Client: What is the target, and where does the binder sit?

Consultant: It is a TfoX N-terminal domain-containing protein from Limisphaerales, possibly just one domain. A nanobody covers a patch of strands and loops where hydrophobic side chains lie among positively charged ones. All structures and binding effects here are predictions, not measurements.

Client: Here are the sequences, numbered sequentially rather than by an antibody scheme.

Target: MADGSFSQFVREQLDGLPGIAFRRMFGGEGLYLGETFFGILHRGRLYFKTDAASRPDYEAAGMGPFQPNARQCLPAYREVPAAVLEDAAQLSTWAMRAAQCHPQSKAKRSARRRPRR

Starting nanobody: DVQLVESGGGLVQPGGSLRLSCAYSGSIFDYGQKDWYRQAPGKERELVAGILTVDPDYADSTNYADSVKGRFTISRDSAKNTVYLQMNSLKPEDTAVYYCNAEIDNDRVKGDYWGQGTQVTVSS

The predicted pose of the binder on its target:
């Protein structure tokens, strides 16, 4: 269950991002820029989508993968470091980077989702 | 409404393979937790495999019961609104009724949905 005051804090930190939206998902909230999913609020923690270029920054800060329960692990999503979370400008920069992450290829579906000009 | 229909069960010899399908009706396939459970006679229902999708363009998270790791594979086909359980190297202890389950919690739908079950029997 998402922490209501933590969710409000994150909303305030990201208020300056155009097109930011929070939508309910499996015991928490999904974060979107427009239609692009980039993050997860779950049980008082914030996780961002990563790719091969961005994930090392999370690992260097000691941040682990999103584990919504004992069985499931989503290594592409990493907890946002506290120092980043507490700095709205930095948090917004990391959020925009997360929204631009390139998905790992799945043959037919990944080929269908091309960036628009 | 979400409805789930299993198929693909049957009788198979030890070492054989089956592929179970769970077809979804309704508006919500691409997101959420989808699981396969099984229940053998006289036993409690147990989780077999799960697949979690948070972004259809990114890789899903999958998990397996220890007893089926390396032999069973869960997957999805969004074009067919279907989740699969590929069961290889089947053993007599895999005999059970298999159920698909979806836990959905998003802006459009919230619920815990179950299929009616399909029998798998592994016997020589």
């Amino acid at each position: 269950m998402a922490d209501g005051s933590f969710s409000q804090f994150v909303r305030e930190q990201l208020d300056g991002l155009p097109g930011i939206a929070f939508r309910r998902m499996f015991g928490g909230e999904g974060l979107y820029l427009g239609e692009t999913f980039f993050g997860i609020l779950h049980r008082g923690r914030l996780y961002f989508k990563t790719d091969a270029a961005s994930r090392p920054d999370y690992e260097a800060a000691g941040m682990g993968p999103f584990q919504p329960n004992a069985r499931q692990c989503l290594p592409a999503y990493r907890e946002v470091p506290a120092a980043v979370l507490e700095d709205a400008a930095q948090l917004s920069t990391w959020a925009m980077r997360a929204a631009q992450c390139h998905p790992q290829s799945k043959a037919k579906r990944s080929a269908r989702r091309r960036p628009r000009r | 409404d979400v409805q789930l229909v299993e198929s693909g069960g049957g009788l198979v010899q030890p070492g054989g393979s089956l592929r179970l399908s769970c077809a979804y009706s309704g508006s919500i396939f691409d997101y959420g937790q989808k699981d396969w459970y099984r229940q053998a006679p006289g036993k409690e229902r147990e989780l077999v495999a799960g697949i979690l999708t948070v972004d259809p363009d990114y890789a899903d998270s999958t998990n397996y019961a220890d007893s089926v790791k390396g032999r069973f594979t869960i997957s999805r086909d969004s074009a067919k609104n279907t989740v699969y359980l590929q069961m290889n190297s089947l053993k007599p202890e895999d005999t059970a009724v298999y159920y698909c389950n979806a836990e959905i919690d998003n802006d459009r739908v919230k619920g815990d949905y179950w299929g009616q079950g399909t029998q798998v029997t592994v016997s020589s």

The first trial changes CDR2: isoleucine 51 to serine, leucine 52 to glycine and alanine 59 to threonine. What happens?

Consultant: It ranks far worse, with no reliable binding pose. Leu52 rests against the target's Phe26, Pro68, Gln72 and Leu74, while the other two barely reach the target. Glycine probably leaves that largely hydrophobic patch uncovered.

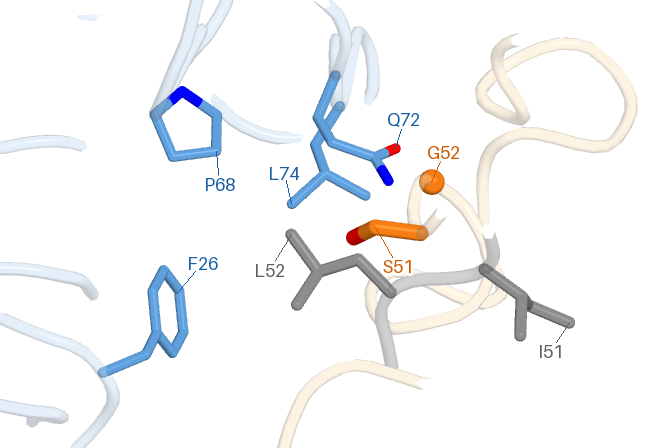
Leucine 52 to glycine and isoleucine 51 to serine, overlaid on the earlier pose, with old side chains gray, new ones orange and target Phe26, Pro68, Gln72 and Leu74 blue. In every panel, a dashed line is a polar contact in that particular model; the text goes by what most predictions agree on, which may be fewer bonds.

Client: What about aspartate 35 to threonine, isoleucine 51 to proline and aspartate 57 to glutamate?

Consultant: Predicted binding is much weaker, and the placement uncertain. Threonine cannot keep CDR1 Asp35's salt bridge to target Arg71, and proline may distort CDR2. Asp57 only grazes the target.

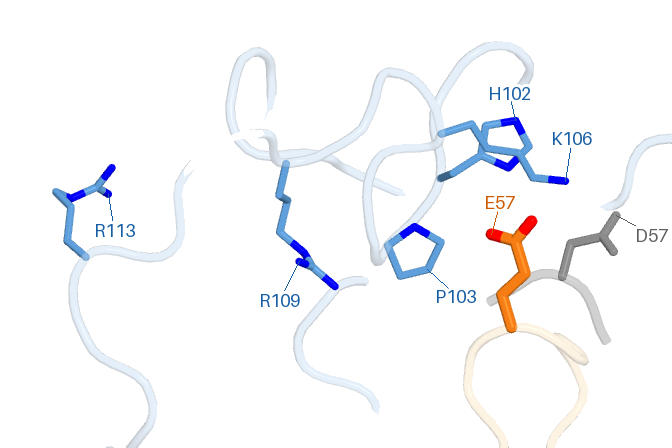
Aspartate 57 to glutamate, with target His102, Pro103 and Lys106.

Client: Valine 54 to isoleucine, aspartate 57 to asparagine and, in CDR3, valine 109 to arginine?

Consultant: These are predicted to diminish binding. Val54 nestles among the target's Met25, Phe26, Phe37, Leu74 and Tyr77. Isoleucine reaches Ile40 but loses Met25 and Tyr77, suggesting a poorer fit. The other two positions stay peripheral.

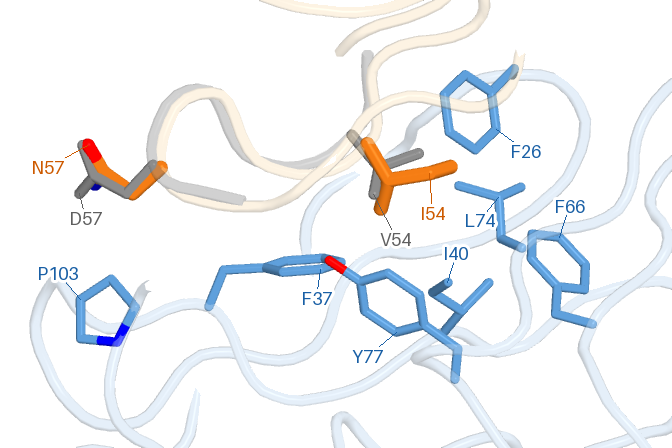
Valine 54 to isoleucine and aspartate 57 to asparagine, with target Phe37, Ile40, Tyr77 and Pro103.

Client: Glutamine 33 to aspartate, aspartate 57 to tyrosine and aspartate 105 to tyrosine?

Consultant: The design ranks far worse and has no dependable pose. CDR1's Gln33 hydrogen-bonds to target Gln72. CDR3's Asp105 forms a salt bridge with target Arg24 and hydrogen bonds to the Phe26 and Gly27 backbone. A bulky, neutral tyrosine plausibly disrupts that network.

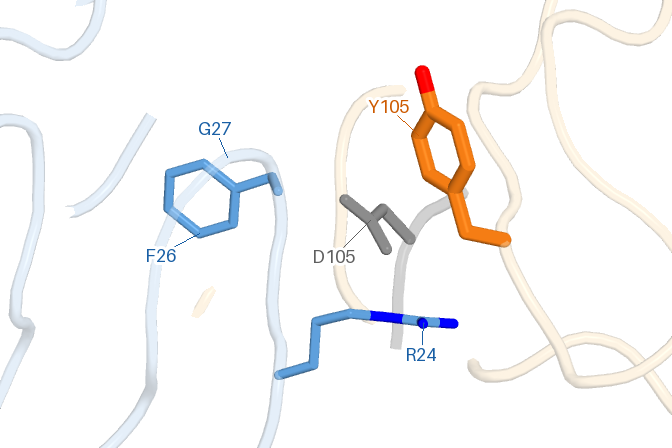
Aspartate 105 to tyrosine, overlaid near target Arg24, Phe26 and Gly27.

Client: Suppose aspartate 55, aspartate 105 and asparagine 106 all go to tyrosine.

Consultant: That is predicted to weaken binding greatly, leaving no trustworthy arrangement. Asp55 pairs with target Lys49, so two salt bridges are given up together. Asn106's backbone hydrogen bond to target Arg24 may suffer too.

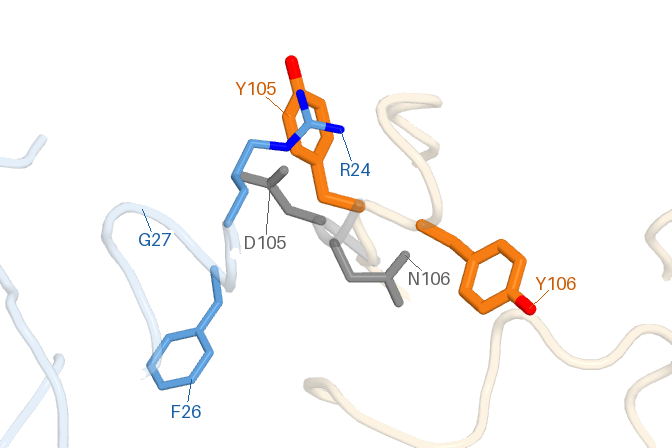
Aspartate 105 and asparagine 106 to tyrosine, overlaid near target Arg24 and Phe26.

Client: And glycine 50 to serine, aspartate 55 to asparagine and tyrosine 58 to phenylalanine?

Consultant: This ranks far worse, without a convincing pose. Asparagine lacks the charge that suits target Lys49. Phenylalanine lacks Tyr58's hydroxyl, the likely source of its hydrogen bonds to the target backbone at Thr50 and His102. Either loss could matter, as could crowding at position 50.

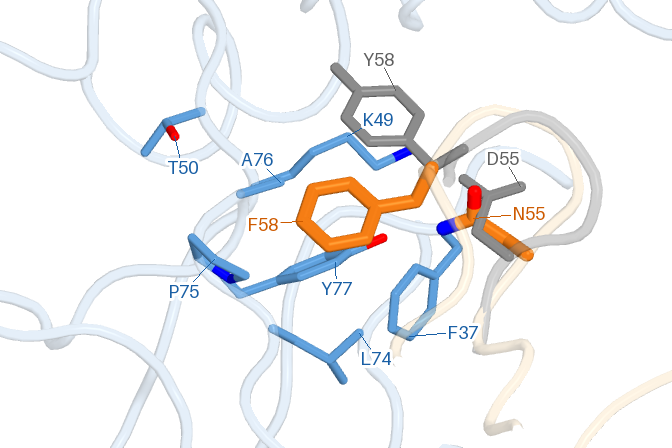
Tyrosine 58 to phenylalanine and aspartate 55 to asparagine, overlaid near target Phe37, Lys49 and Thr50.

Client: How do glycine 50 to arginine, tyrosine 58 to tryptophan and aspartate 105 to tyrosine fare?

Consultant: The variant is predicted to bind far worse, and its position is unresolved. Arginine brings positive charge near target Arg71, tryptophan may not fit Tyr58's place against target Lys49, Ala76, His102 and Pro103, and Asp105's charge disappears again.

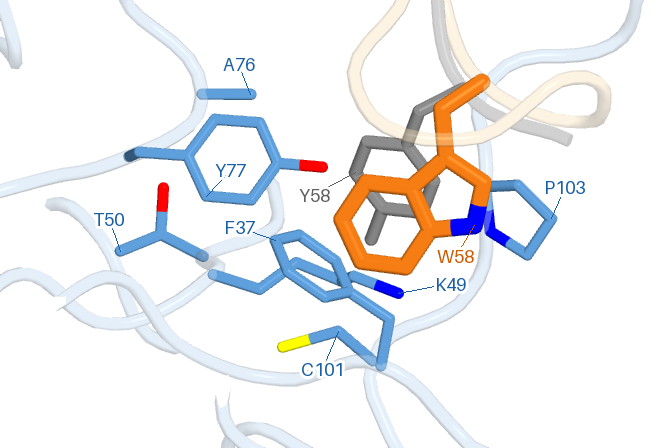
Tyrosine 58 to tryptophan, overlaid near target Lys49, Thr50, Ala76 and Pro103.

Client: Tyrosine 31 to isoleucine, aspartate 57 to tryptophan and aspartate 112 to asparagine?

Consultant: These are predicted to boost binding and become the best design so far. In CDR1, Ile31 meets target Met25, where tyrosine has no lasting contact, and the binder's Lys110 now touches target Arg24. Trp57 only brushes target Pro103, and CDR3's Asn112 stays clear. The added hydrophobic contact may help, but no mutation is tested alone.

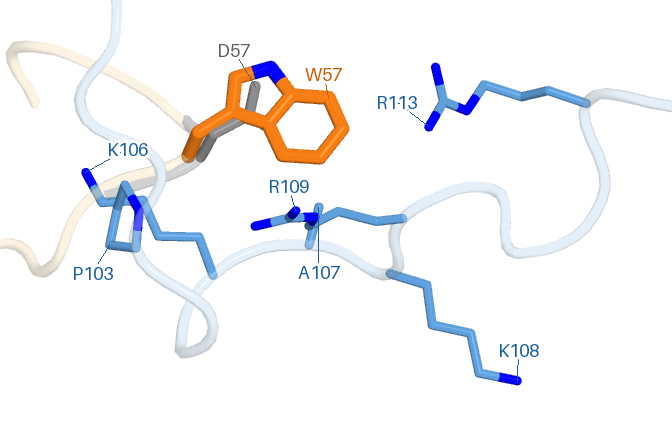
Aspartate 57 to tryptophan, with target Pro103 and Lys106.

Client: From that design, aspartate 35 to glutamate, tryptophan 57 to valine and alanine 59 to tyrosine?

Consultant: It ranks worse. Tyr59 gains contact with the target's Leu74, Ala76 and Tyr77, but the pose shifts. Glu35 misses the salt bridge to target Arg71 despite keeping the charge, while Val54 loses target Phe26, and Tyr58 loses target Lys49 and Thr50. The new packing apparently cannot compensate.

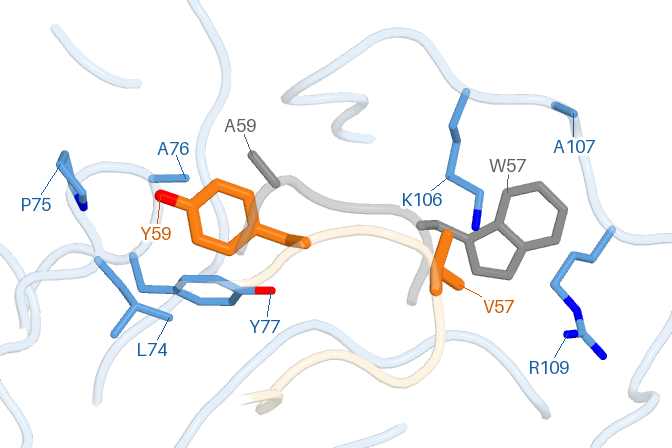
Alanine 59 to tyrosine and tryptophan 57 to valine, with target Leu74, Ala76, Tyr77 and Lys106.

Client: Tyrosine 58 to arginine, aspartate 105 to threonine and aspartate 107 to asparagine?

Consultant: Predicted binding diminishes sharply, and no credible pose emerges. Arginine puts positive charge beside target Lys49, while CDR3 sheds two negative charges facing target Arg23 and Arg24. Both seem ill suited to this basic surface.

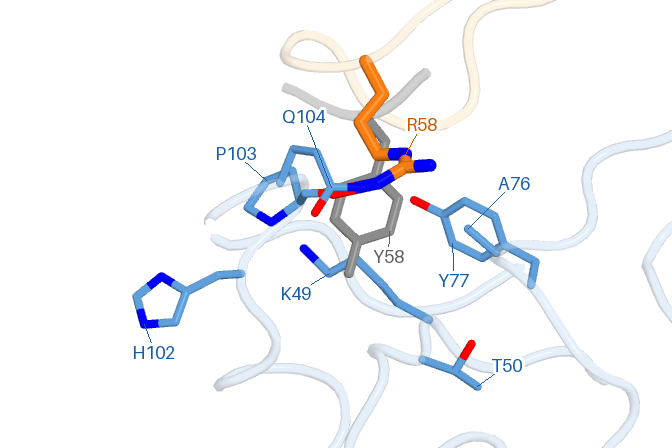
Tyrosine 58 to arginine, with target Lys49, Thr50, Tyr77 and Pro103.

Client: Glycine 50 to methionine, aspartate 55 to lysine and asparagine 106 to serine?

Consultant: This ranks far worse, with no settled docking. Lys55 would repel target Lys49, and methionine may crowd the target's Arg71 and Gln72. Serine could in principle keep Asn106's backbone bond.

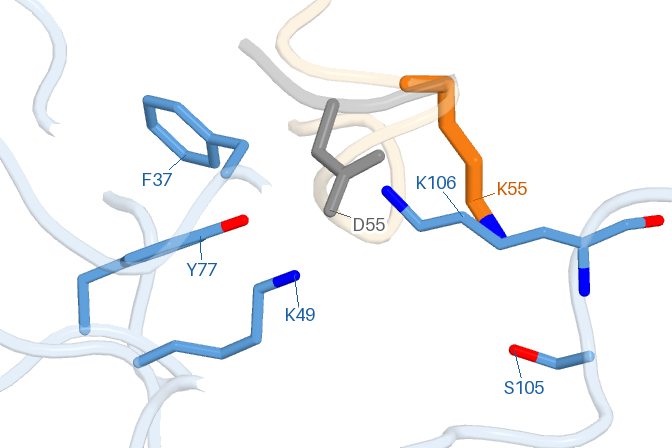
Aspartate 55 to lysine, overlaid near target Phe37, Lys49 and Tyr77.

Client: Isoleucine 28 to threonine, proline 56 to leucine and arginine 108 to tyrosine, one in each CDR?

Consultant: They are predicted to strengthen binding and are carried forward. The contacts do not explain it: none of these positions steadily touches the target before or after, and the binder's Lys110 loses target Arg24.

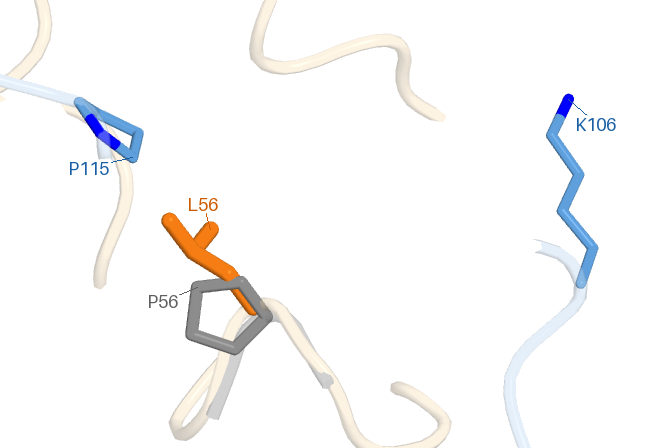
Proline 56 to leucine, with target Lys106 and Pro115.

Client: Aspartate 30 to arginine, leucine 52 to phenylalanine and tryptophan 57 to aspartate?

Consultant: The result ranks better, making it the best design so far. Leu52 by now touches only target Gln72 and Leu74; phenylalanine also reaches Phe26 and Pro68, plausibly filling the patch more fully. Ile31 gains target Phe26, Gln33 switches from target Gln72 to Asn69, and Thr62's backbone bonds to Gln72, though Val54 loses target Met25. Arg30 and Asp57 make little or no contact.

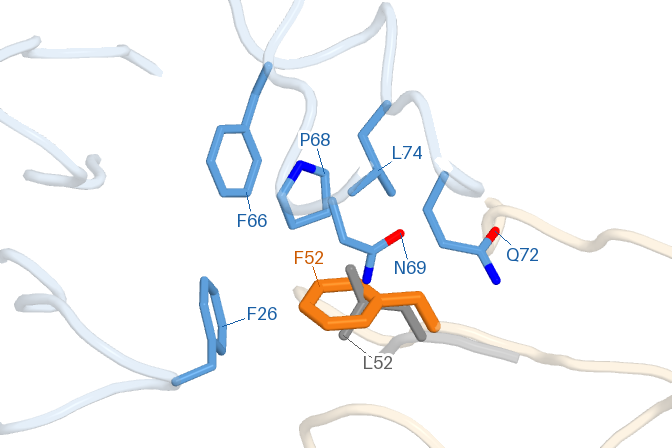
Leucine 52 to phenylalanine, with target Phe26, Pro68, Gln72 and Leu74.

Client: What about phenylalanine 52 to leucine, leucine 56 to proline and asparagine 112 to aspartate?

Consultant: These reversions are predicted to bind worse. Leucine loses target Phe26, and the binder's bonds from Gln33 to Asn69 and Thr62 to Gln72 vanish, although Gln33 regains Gln72. That supports a ring at 52, but the two reversions that make no steady contact may also contribute.

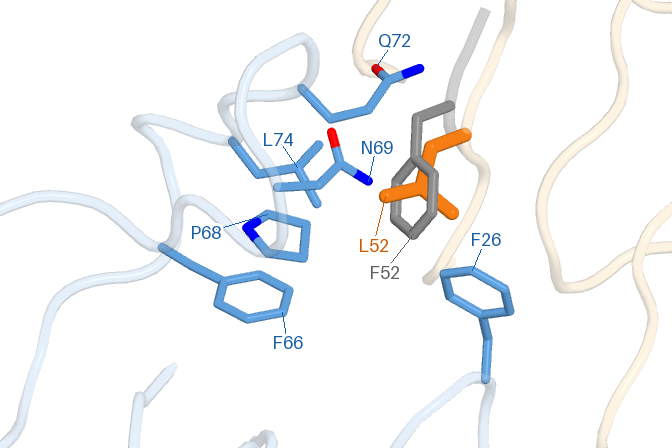
Phenylalanine 52 to leucine, with target Phe26, Pro68 and Leu74.

Client: Isoleucine 31 to phenylalanine, glycine 50 to glutamine and phenylalanine 52 to threonine?

Consultant: It ranks far worse and cannot be placed reliably. Small, polar threonine probably covers the target's Phe26 and Pro68 poorly, while the larger residues at 31 and 50 may clash.

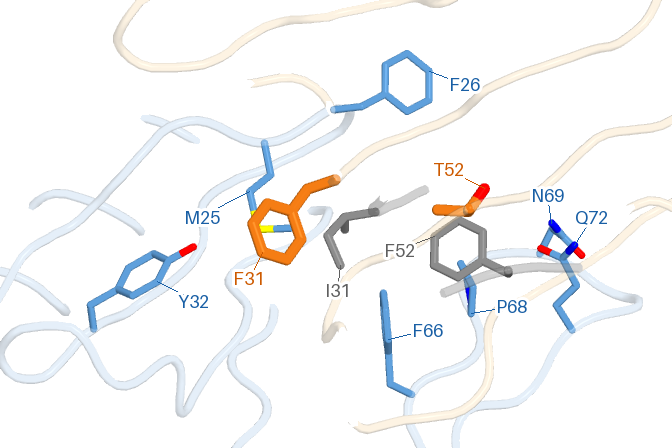
Phenylalanine 52 to threonine and isoleucine 31 to phenylalanine, overlaid near target Met25, Phe26 and Pro68.

Client: Which design is best overall?

Consultant: The one carrying Thr28, Arg30, Ile31, Phe52, Leu56, Tyr108 and Asn112. It is predicted to bind far better than the start, with a confidently modelled interface.

Final nanobody: DVQLVESGGGLVQPGGSLRLSCAYSGSTFRIGQKDWYRQAPGKERELVAGIFTVDLDYADSTNYADSVKGRFTISRDSAKNTVYLQMNSLKPEDTAVYYCNAEIDNDYVKGNYWGQGTQVTVSS

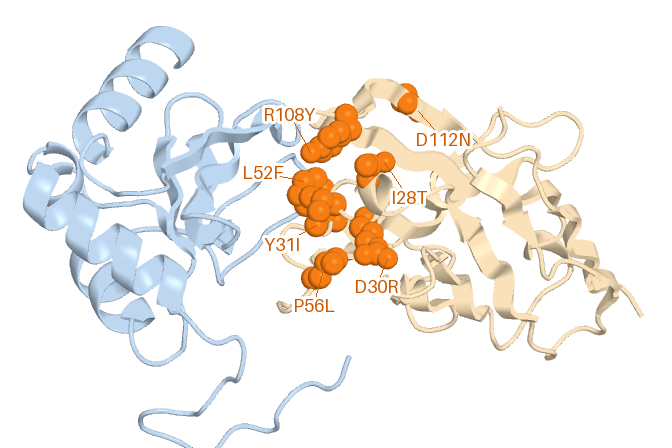
The final complex, with target pale blue, binder pale orange and side chains differing from the start as orange spheres.

Client: So what does this target want?

Consultant: The predictions favor a hydrophobic center flanked by acidic residues, though mutations come in groups, so individual roles are inferred. Binder Ile31, Phe52 and the compact Val54 together cover the target's Phe26, Phe37, Pro68, Leu74 and Tyr77. Aspartates at binder positions 35, 55 and 105 pair with target Arg71, Lys49 and Arg24 respectively, and Asp107 lies against Arg23. Binder Tyr58 offers both a ring for packing and a hydroxyl for the target's Thr50 backbone, while framework Ser61, Thr62 and Asn63 hydrogen-bond around target Gln72.

The predictions argue against replacing those aspartates or Tyr58, shrinking position 52, enlarging Gly50, or aiming positive charge at the target's basic residues. Peripheral position 57 appears more forgiving, with both aspartate and tryptophan occurring in designs that rank better.